Side-chain swaps in an antibody Fv against Arabidopsis NERD

The binder covered a surface of Arabidopsis thaliana zinc finger CCCH domain-containing protein 19 (NERD) made up of two helical stretches, short pieces of strand and a loop rich in arginine and lysine. It was an antibody Fv, and its heavy chain (HC) and light chain (LC) are each numbered sequentially here.

Target sequence: SDETMEWASKELLDLVVHMRRGDRSFLPMLEVQTLLLAYIKRYNLRDPRRKSQVICDSRLQNLFGKSHVGHFEMLNLLDSHFLK

Starting design: VH: QVQLVESGGGVVQPGRSLRLSCTASGFTFMDWDMHWVRQAPGKGLEWVAAISYDGRDKYYADSVKGRFTISRDNSKNILFLQMDSLRLEDTAVYYCARDDWADSFDYWGQGTLVTFSS VL: DIQMTQSPSSVSASVGDRVTITCRASQGIYSELAWYQQKPGKAPKLLIYDASSLQSGVPSRFSGSGSGSDFTLTISSLQPEDFATYYCQQTNTYPYTFGGGTKVEHK

Folding the sequences together gives this model.
């Protein structure tokens, strides 16, 4: 696809396409947050010791640039991945 | 054992300020996001505010934004709610609760009542 | 905001009855739903998290089901201590909105 059609960064689209079985259509922030939370639970990424933290897998490390992120931190970091 | 104890509620005049405290014990307070939830007499539960484990991120319900400030002192294991410009609709029992990261509020305090005098 | 519609608002029931309470989200929230019990003058108590997972110490007569937007709390055989008000809460996105509550009371 061409760059003029992308509503999100490559990293965010990777998550969206994965969770939506190839669908890359625009999602508003609220829906993206829903998918992200579902992703975290699906892959058991919550830190069992630090109840405020997620242990990022490779996909989330590419998205957030960190090995651990807090819930609020993830929300703040998502904004920059929306391109339009 | 996990305990959350609210204090600072009372009778105030509209337009005044009040500071609520929630003292935590029995768990590592600085590892947990925290919340305030309120309940007007005879009514349901209303989420009020959240603060991240390290105090850097704060969220508020639209009904209190600009008037209430959530904060925490991790060295003393205390959560705060500074309530300014109080209105009659803020009448409620205020609960603090800890957040088991996006799953549930697994422990709640017993609440502190905020009411008004004319 | 995600609105949570809880029904019924009240249920008159007897000890031993099966009680079913429903909760509907205004959008899909996967399984990001908690159920709480509240008795008069007390703080809410967590019963169910993640739509169907039973909190430690909660009797097995309580169960939760559903995913997406429609959720159910079931009390299989009502006990005297179960007369209370029940709330659902979505835990998907801020603000973590609650349902309006269901009061389960003596017939």
């Amino acid at each position: 696809s061409d760059e003029t059609m992308e509503w999100a960064s490559k990293e965010l689209l990777d998550l969206v396409v994965h969770m939506r079985r190839g669908d890359r259509s625009f999602l508003p922030m609220l829906e993206v947050q829903t998918l992200l939370l579902a992703y975290i639970k699906r892959y058991n990424l919550r830190d069992p010791r630090r109840k405020s933290q997620v242990i990022c897998d490779s996909r989330l490390q590419n998205l957030f640039g960190k090995s651990h992120v807090g819930h609020f931190e993830m929300l703040n970091l998502l904004d920059s991945h929306f391109l339009k | 054992q996990v305990q959350l104890v609210e204090s600072g509620g009372g009778v105030v005049q509209p337009g005044r300020s009040l500071r609520l405290s929630c003292t935590a014990s029995g768990f590592t307070f600085m590892d947990w996001d925290m919340h305030w939830v309120r309940q007007a007499p005879g009514k349901g539960l209303e989420w009020v505010a959240a603060i991240s484990y390290d105090g850097r991120d704060k969220y508020y319900a639209d009904s209190v934004k600009g008037r209430f400030t959530i904060s925490r002192d991790n060295s003393k294991n205390i959560l705060f709610l500074q309530m300014d410009s109080l209105r009659l609709e803020d009448t409620a029992v205020y609960y603090c609760a800890r957040d088991d990261w996006a799953d549930s509020f697994d422990y709640w305090g017993q609440g502190t009542l905020v009411t008004f005098s004319s | 905001d995600i609105q949570m519609t809880q029904s019924p608002s009240s249920v008159s029931a007897s000890v031993g009855d099966r009680v079913t309470i429903t909760c509907r989200a205004s959008q899909g929230i996967y399984s990001e739903l908690a159920w709480y019990q509240q008795k008069p003058g007390k703080a809410p108590k967590l019963l169910i998290y993640d739509a169907s997972s039973l909190q430690s110490g909660v009797p097995s007569r309580f169960s939760g089901s559903g995913s997406g937007s429609d959720f159910t709390l079931t009390i299989s055989s009502l006990q005297p201590e179960d007369f209370a008000t029940y709330y659902c809460q979505q835990t998907n996105t801020y603000p973590y909105t609650f349902g309006g509550g269901t009061k389960v009371e003596h017939k």

All structures and binding outcomes were computed, and none was checked by experiment. In the starting model, HC CDR-H1 lay along target R50 to S52, CDR-H2 gathered around target F72, and HC W101 reached between the basic loop and the helices. The LC mainly covered the target helix from L30 to K41. Each trial began from the best design so far.

In trial 1, the HC D57H and LC N92Q variant was predicted to bind about as well as the start. In CDR-H2, histidine kept the aspartate's contacts with target F72 and N76 and also touched E73. In CDR-L3, the longer glutamine still hydrogen-bonded to target T34 and reached its backbone and L37. HC W101, however, lost a backbone hydrogen bond to target R46. Neither swap was kept.

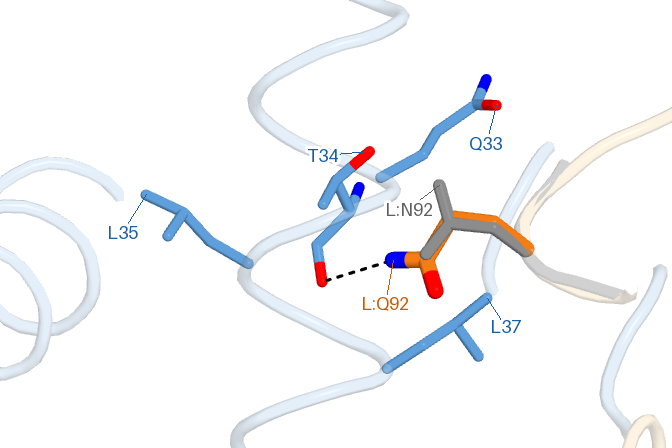
LC N92Q, with the old side chain in gray, the new one in orange, and target Q33, T34, L35 and L37 in blue. In every panel, a dashed line is a polar contact in that particular model; the discussion ignores those that don't recur across predictions.

With HC W32H and HC S52M in trial 2, the complex was expected to form less readily. HC W32 had rested against target K51, and HC S52 against F72. The variant had no reliable pose, so the cause was unclear: a smaller ring might have covered the lysine less well, or methionine might have crowded F72. Both swaps were dropped.

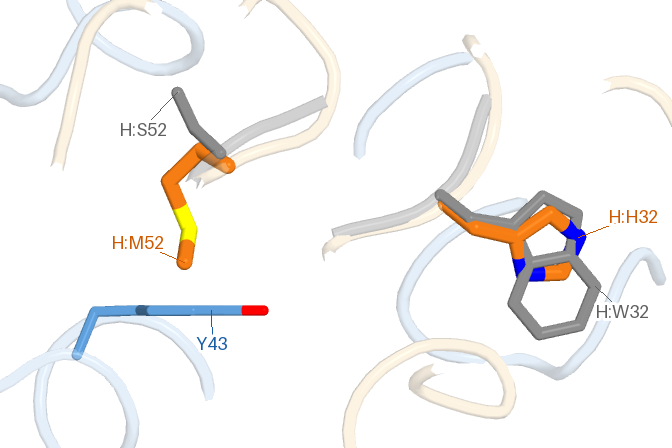
HC S52M and W32H near target Y43, with the old binder laid onto the new pose.

Following HC M30N and HC W32Y in trial 3, the complex showed slightly improved predicted binding. Neither residue at HC 30 touched the target steadily, while tyrosine took over the tryptophan's packing against target K51. Between them in CDR-H1, HC D31 lost its salt bridge to target R50. The contacts did not explain the gain, and both swaps were carried forward.

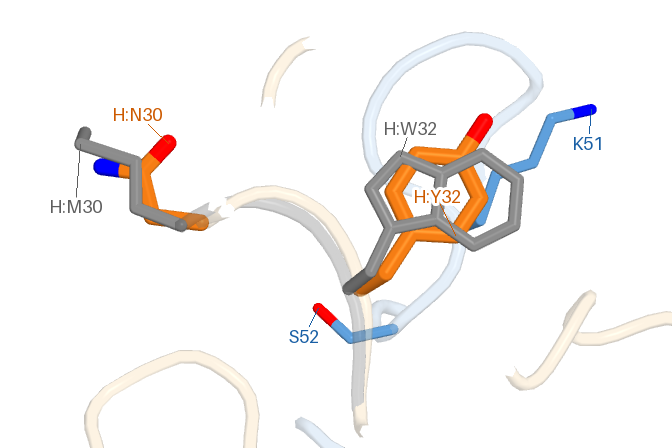
HC W32Y and M30N with target K51 and S52.

In trial 4, the HC N30M and LC Y30R variant was predicted to bind far worse than the best design so far. HC 30 returned to its starting residue, while CDR-L1 lost a ring that had lain on target T34 and A38. Arginine may have been a poor substitute on a helix that also carried K41, but no dependable pose emerged and the swaps were not tested separately. Neither was retained.

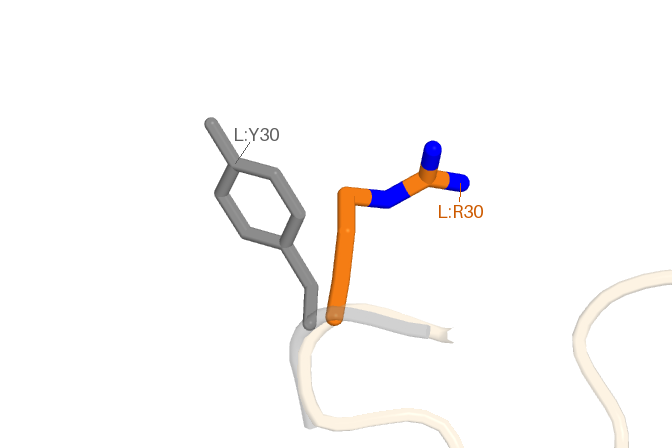
LC Y30R, with the old binder overlaid on the new pose and no target residue close enough to draw.

With LC T93R in trial 5, the complex was expected to form far less readily. This CDR-L3 threonine had packed against target L30, and a long, charged side chain plausibly did not suit that nonpolar contact. The variant could not be placed with confidence and was set aside.

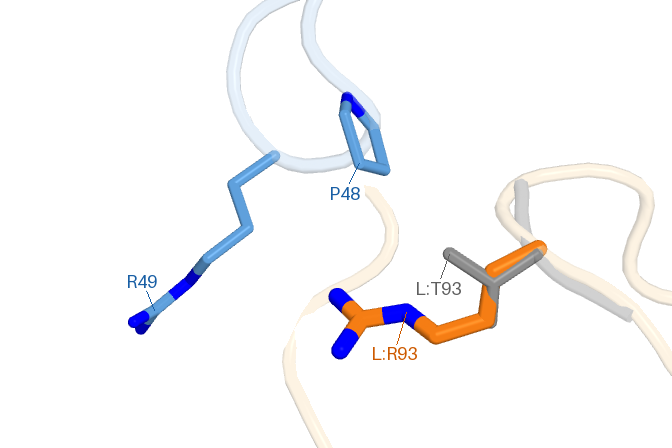
LC T93R with target P48 and R49, the old binder superimposed on the new pose.

Following HC D31N in trial 6, modelled binding was greatly impaired. The aspartate had lain against target R50 and made backbone hydrogen bonds with K51 and S52. Asparagine is similar in shape but neutral, which suggested that negative charge mattered beside this basic loop even without a steady salt bridge. The new pose was uncertain, and aspartate stayed.

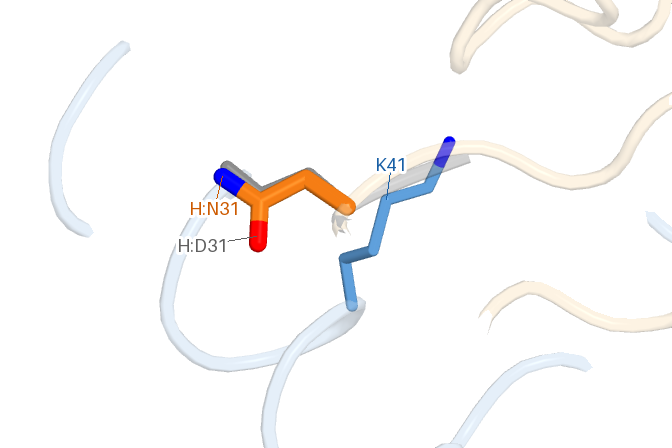
HC D31N with target K41, the old binder laid onto the new pose.

In trial 7, the HC I51Y variant was predicted to bind far worse. The isoleucine had only grazed target F72, so direct contacts did not explain the drop. A bulky ring may have distorted CDR-H2, though there was no trustworthy pose to confirm it. The swap was discarded.

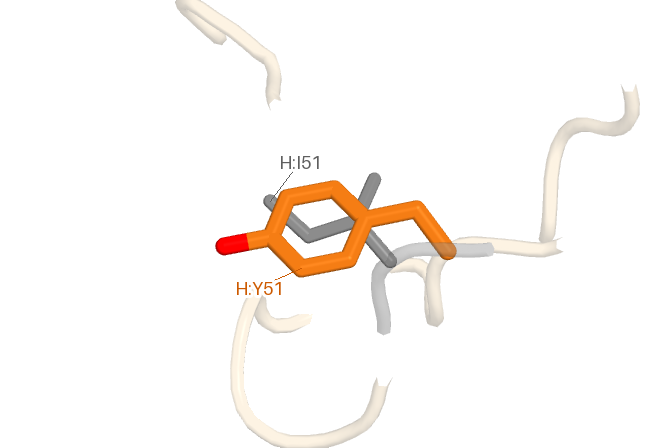
HC I51Y, with no target residue near enough to draw.

With LC E32W in trial 8, the complex was expected to form far more readily. The CDR-L1 glutamate had made a salt bridge with target K41, whereas tryptophan spread across L37, K41 and R46. HC D103 also lost its bridge to K41, but target R50 gained a backbone hydrogen bond from HC N30, a salt bridge from HC D31 and packing from HC Y53. Covering the leucine and the hydrocarbon stems of the basic residues seemed to outweigh the lost charge pairs. This became the best design so far.

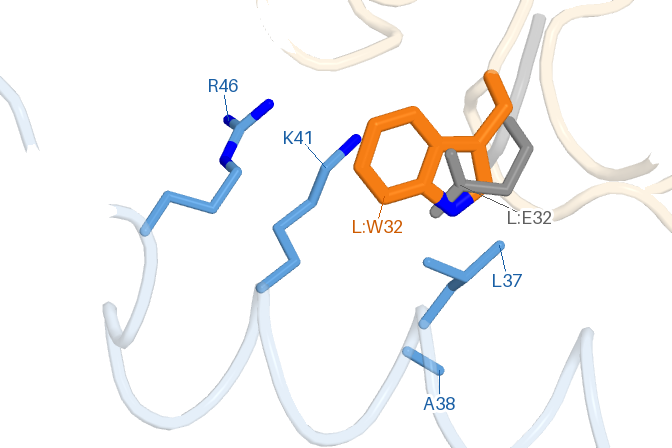
LC E32W with target L37, A38, K41 and R46.

Following HC N30Q in trial 9, predicted binding was essentially unchanged. Glutamine gave up the backbone hydrogen bond to target R50, which also lost its HC D31 salt bridge and HC Y53 packing. HC Y59 lost a hydrogen bond to target N76. These contacts appeared dispensable, but with no gain, asparagine stayed.

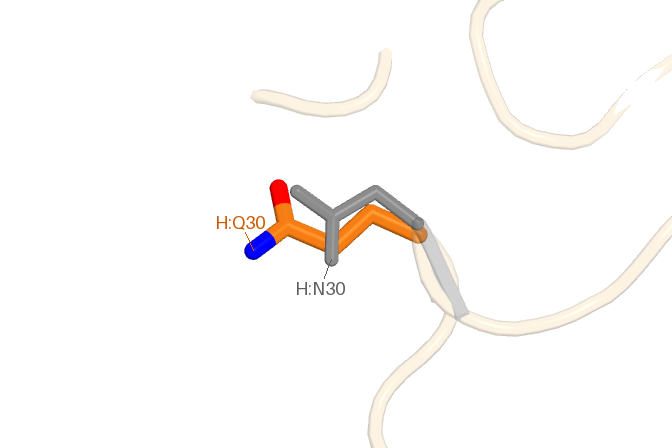
HC N30Q, with no target residue within drawing distance.

In trial 10, the HC Y53R variant was predicted to bind far worse. The CDR-H2 tyrosine had lain across target R50, S52 and Q53. Arginine removed that flat ring and may have been repelled by the basic loop. The model settled on no reliable arrangement, and the swap was dropped.

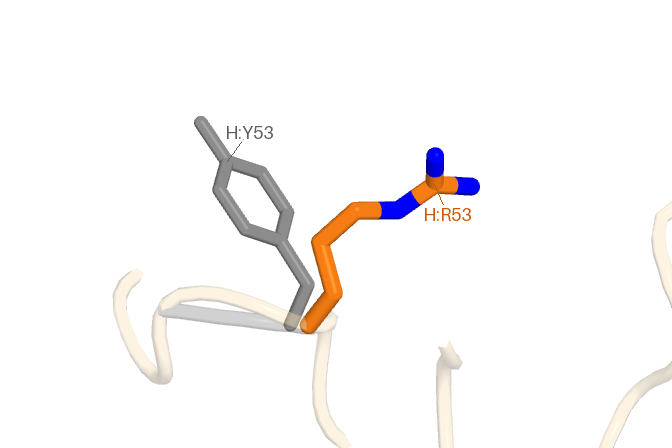
HC Y53R, with the old binder overlaid on the new pose and no target residue near enough to show.

With LC Y94F in trial 11, the complex was expected to form more readily. Both rings packed from CDR-L3 against target F72 and L75, so removing the hydroxyl may have suited this nonpolar patch. HC Y59 gained a hydrogen bond to the target F72 backbone, LC T93 traded its hydrogen bond with target Q33 for packing, and LC Q27 lost one to target T34. The swap was carried forward.

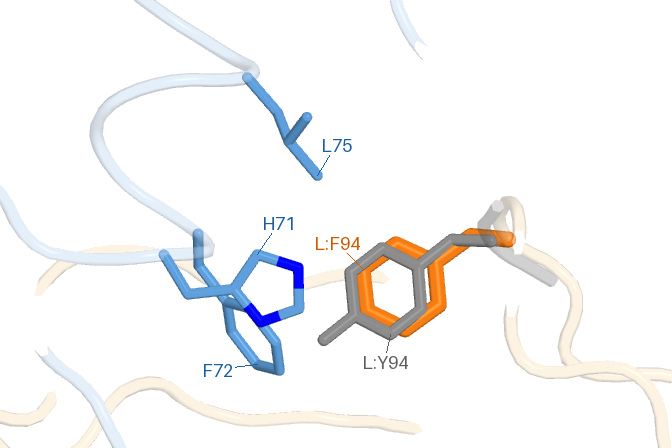
LC Y94F with target H71, F72 and L75.

Following HC D103E and LC W32E in trial 12, the complex showed impaired predicted binding. In CDR-H3, glutamate bridged target K41 and R46, where aspartate had reached only R46. LC E32 regained its bridge to K41 but lost the tryptophan's cover of L37 and R46. HC W101 lost its hydrogen bond to target R46, and LC F94 its contact with L75. The result agreed with trial 8, although the effect of HC D103E alone remained unknown. Neither swap was kept.

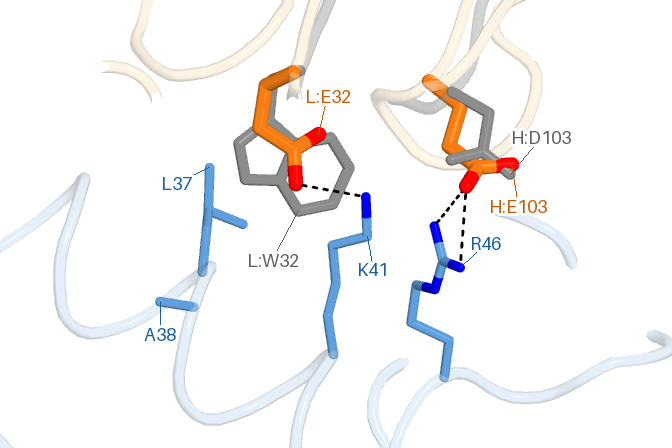
LC W32E and HC D103E with target L37, A38, K41 and R46.

In trial 13, the HC Y53L and HC D57A variant was predicted to bind worse. Leucine only brushed target S52 and Q53, losing the tyrosine's packing on R50 and hydrogen bond to Q53. Alanine still met target F72 but no longer touched E73 or bonded to N76. CDR-H1 also shifted, with HC D31 releasing target R50 and HC D33 gaining hydrogen bonds to target S52. Either smaller side chain could have been responsible, and both were rejected.

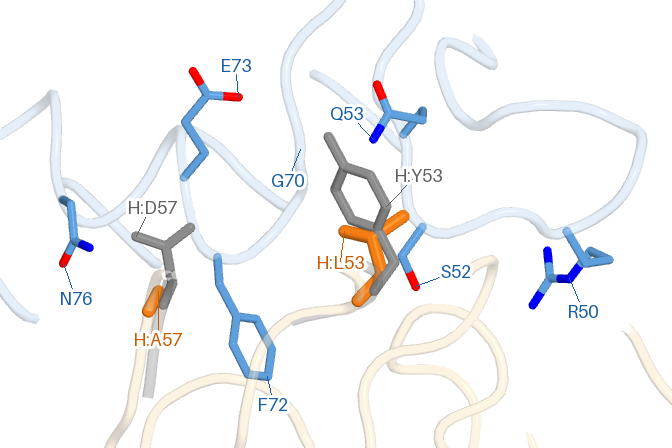
HC Y53L and D57A with target R50, S52, Q53, F72, E73 and N76.

With HC S52Y in trial 14, the complex was expected to form far less readily. The small serine had sat against target F72, and tyrosine gave no convincing pose. Together with the methionine variant in trial 2, this suggested little room at that position. Serine stayed.

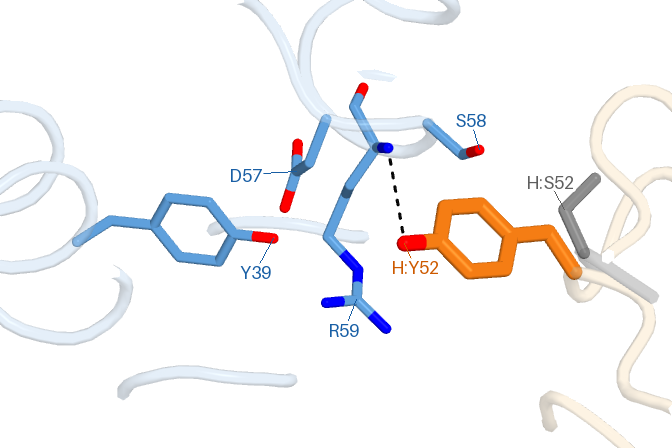
HC S52Y with target Y39, D57, S58 and R59, the old binder laid onto the new pose.

The best design overall came from trial 11 and carried HC M30N, HC W32Y, LC E32W and LC Y94F. It was predicted to bind far better than the start, through a confidently modelled interface.

Final design: VH: QVQLVESGGGVVQPGRSLRLSCTASGFTFNDYDMHWVRQAPGKGLEWVAAISYDGRDKYYADSVKGRFTISRDNSKNILFLQMDSLRLEDTAVYYCARDDWADSFDYWGQGTLVTFSS VL: DIQMTQSPSSVSASVGDRVTITCRASQGIYSWLAWYQQKPGKAPKLLIYDASSLQSGVPSRFSGSGSGSDFTLTISSLQPEDFATYYCQQTNTFPYTFGGGTKVEHK

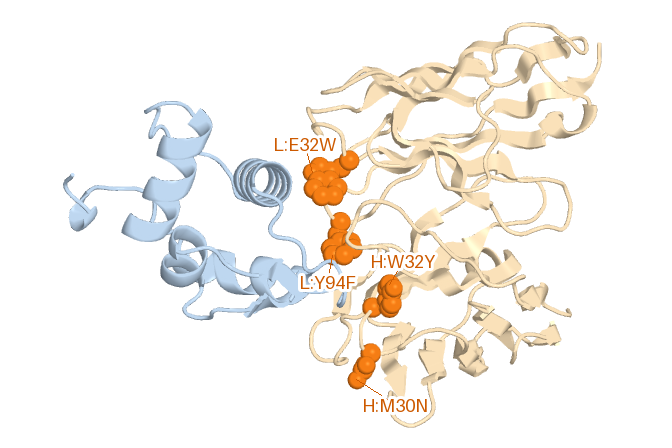
The whole final complex, with the target in pale blue, the binder in pale orange and the side chains that differ from the start as orange spheres.

The predictions favored aromatic cover of the target's helices: tryptophan at LC 32 over L37, K41 and R46, and phenylalanine at LC 94 against F72 and L75. Along the basic loop they favored aspartate at HC 31 and tyrosine at HC 53, while HC 32 accepted tyrosine or tryptophan and HC 30 tolerated several residues. Target F72 was best met by a small side chain at HC 52. HC W101 sat at the center, with HC D100, HC D103 and LC D50 pairing with target K51, R46 and K41 respectively, though none of these was varied alone.

The predictions disfavored bulky rings at HC 51 and 52, loss of charge at HC 31, and trimming HC 53 and 57 together. They also disfavored arginine at HC 53, at LC 93 and, within a paired swap, at LC 30. Beside target K41, they preferred broad aromatic packing to extra salt bridges.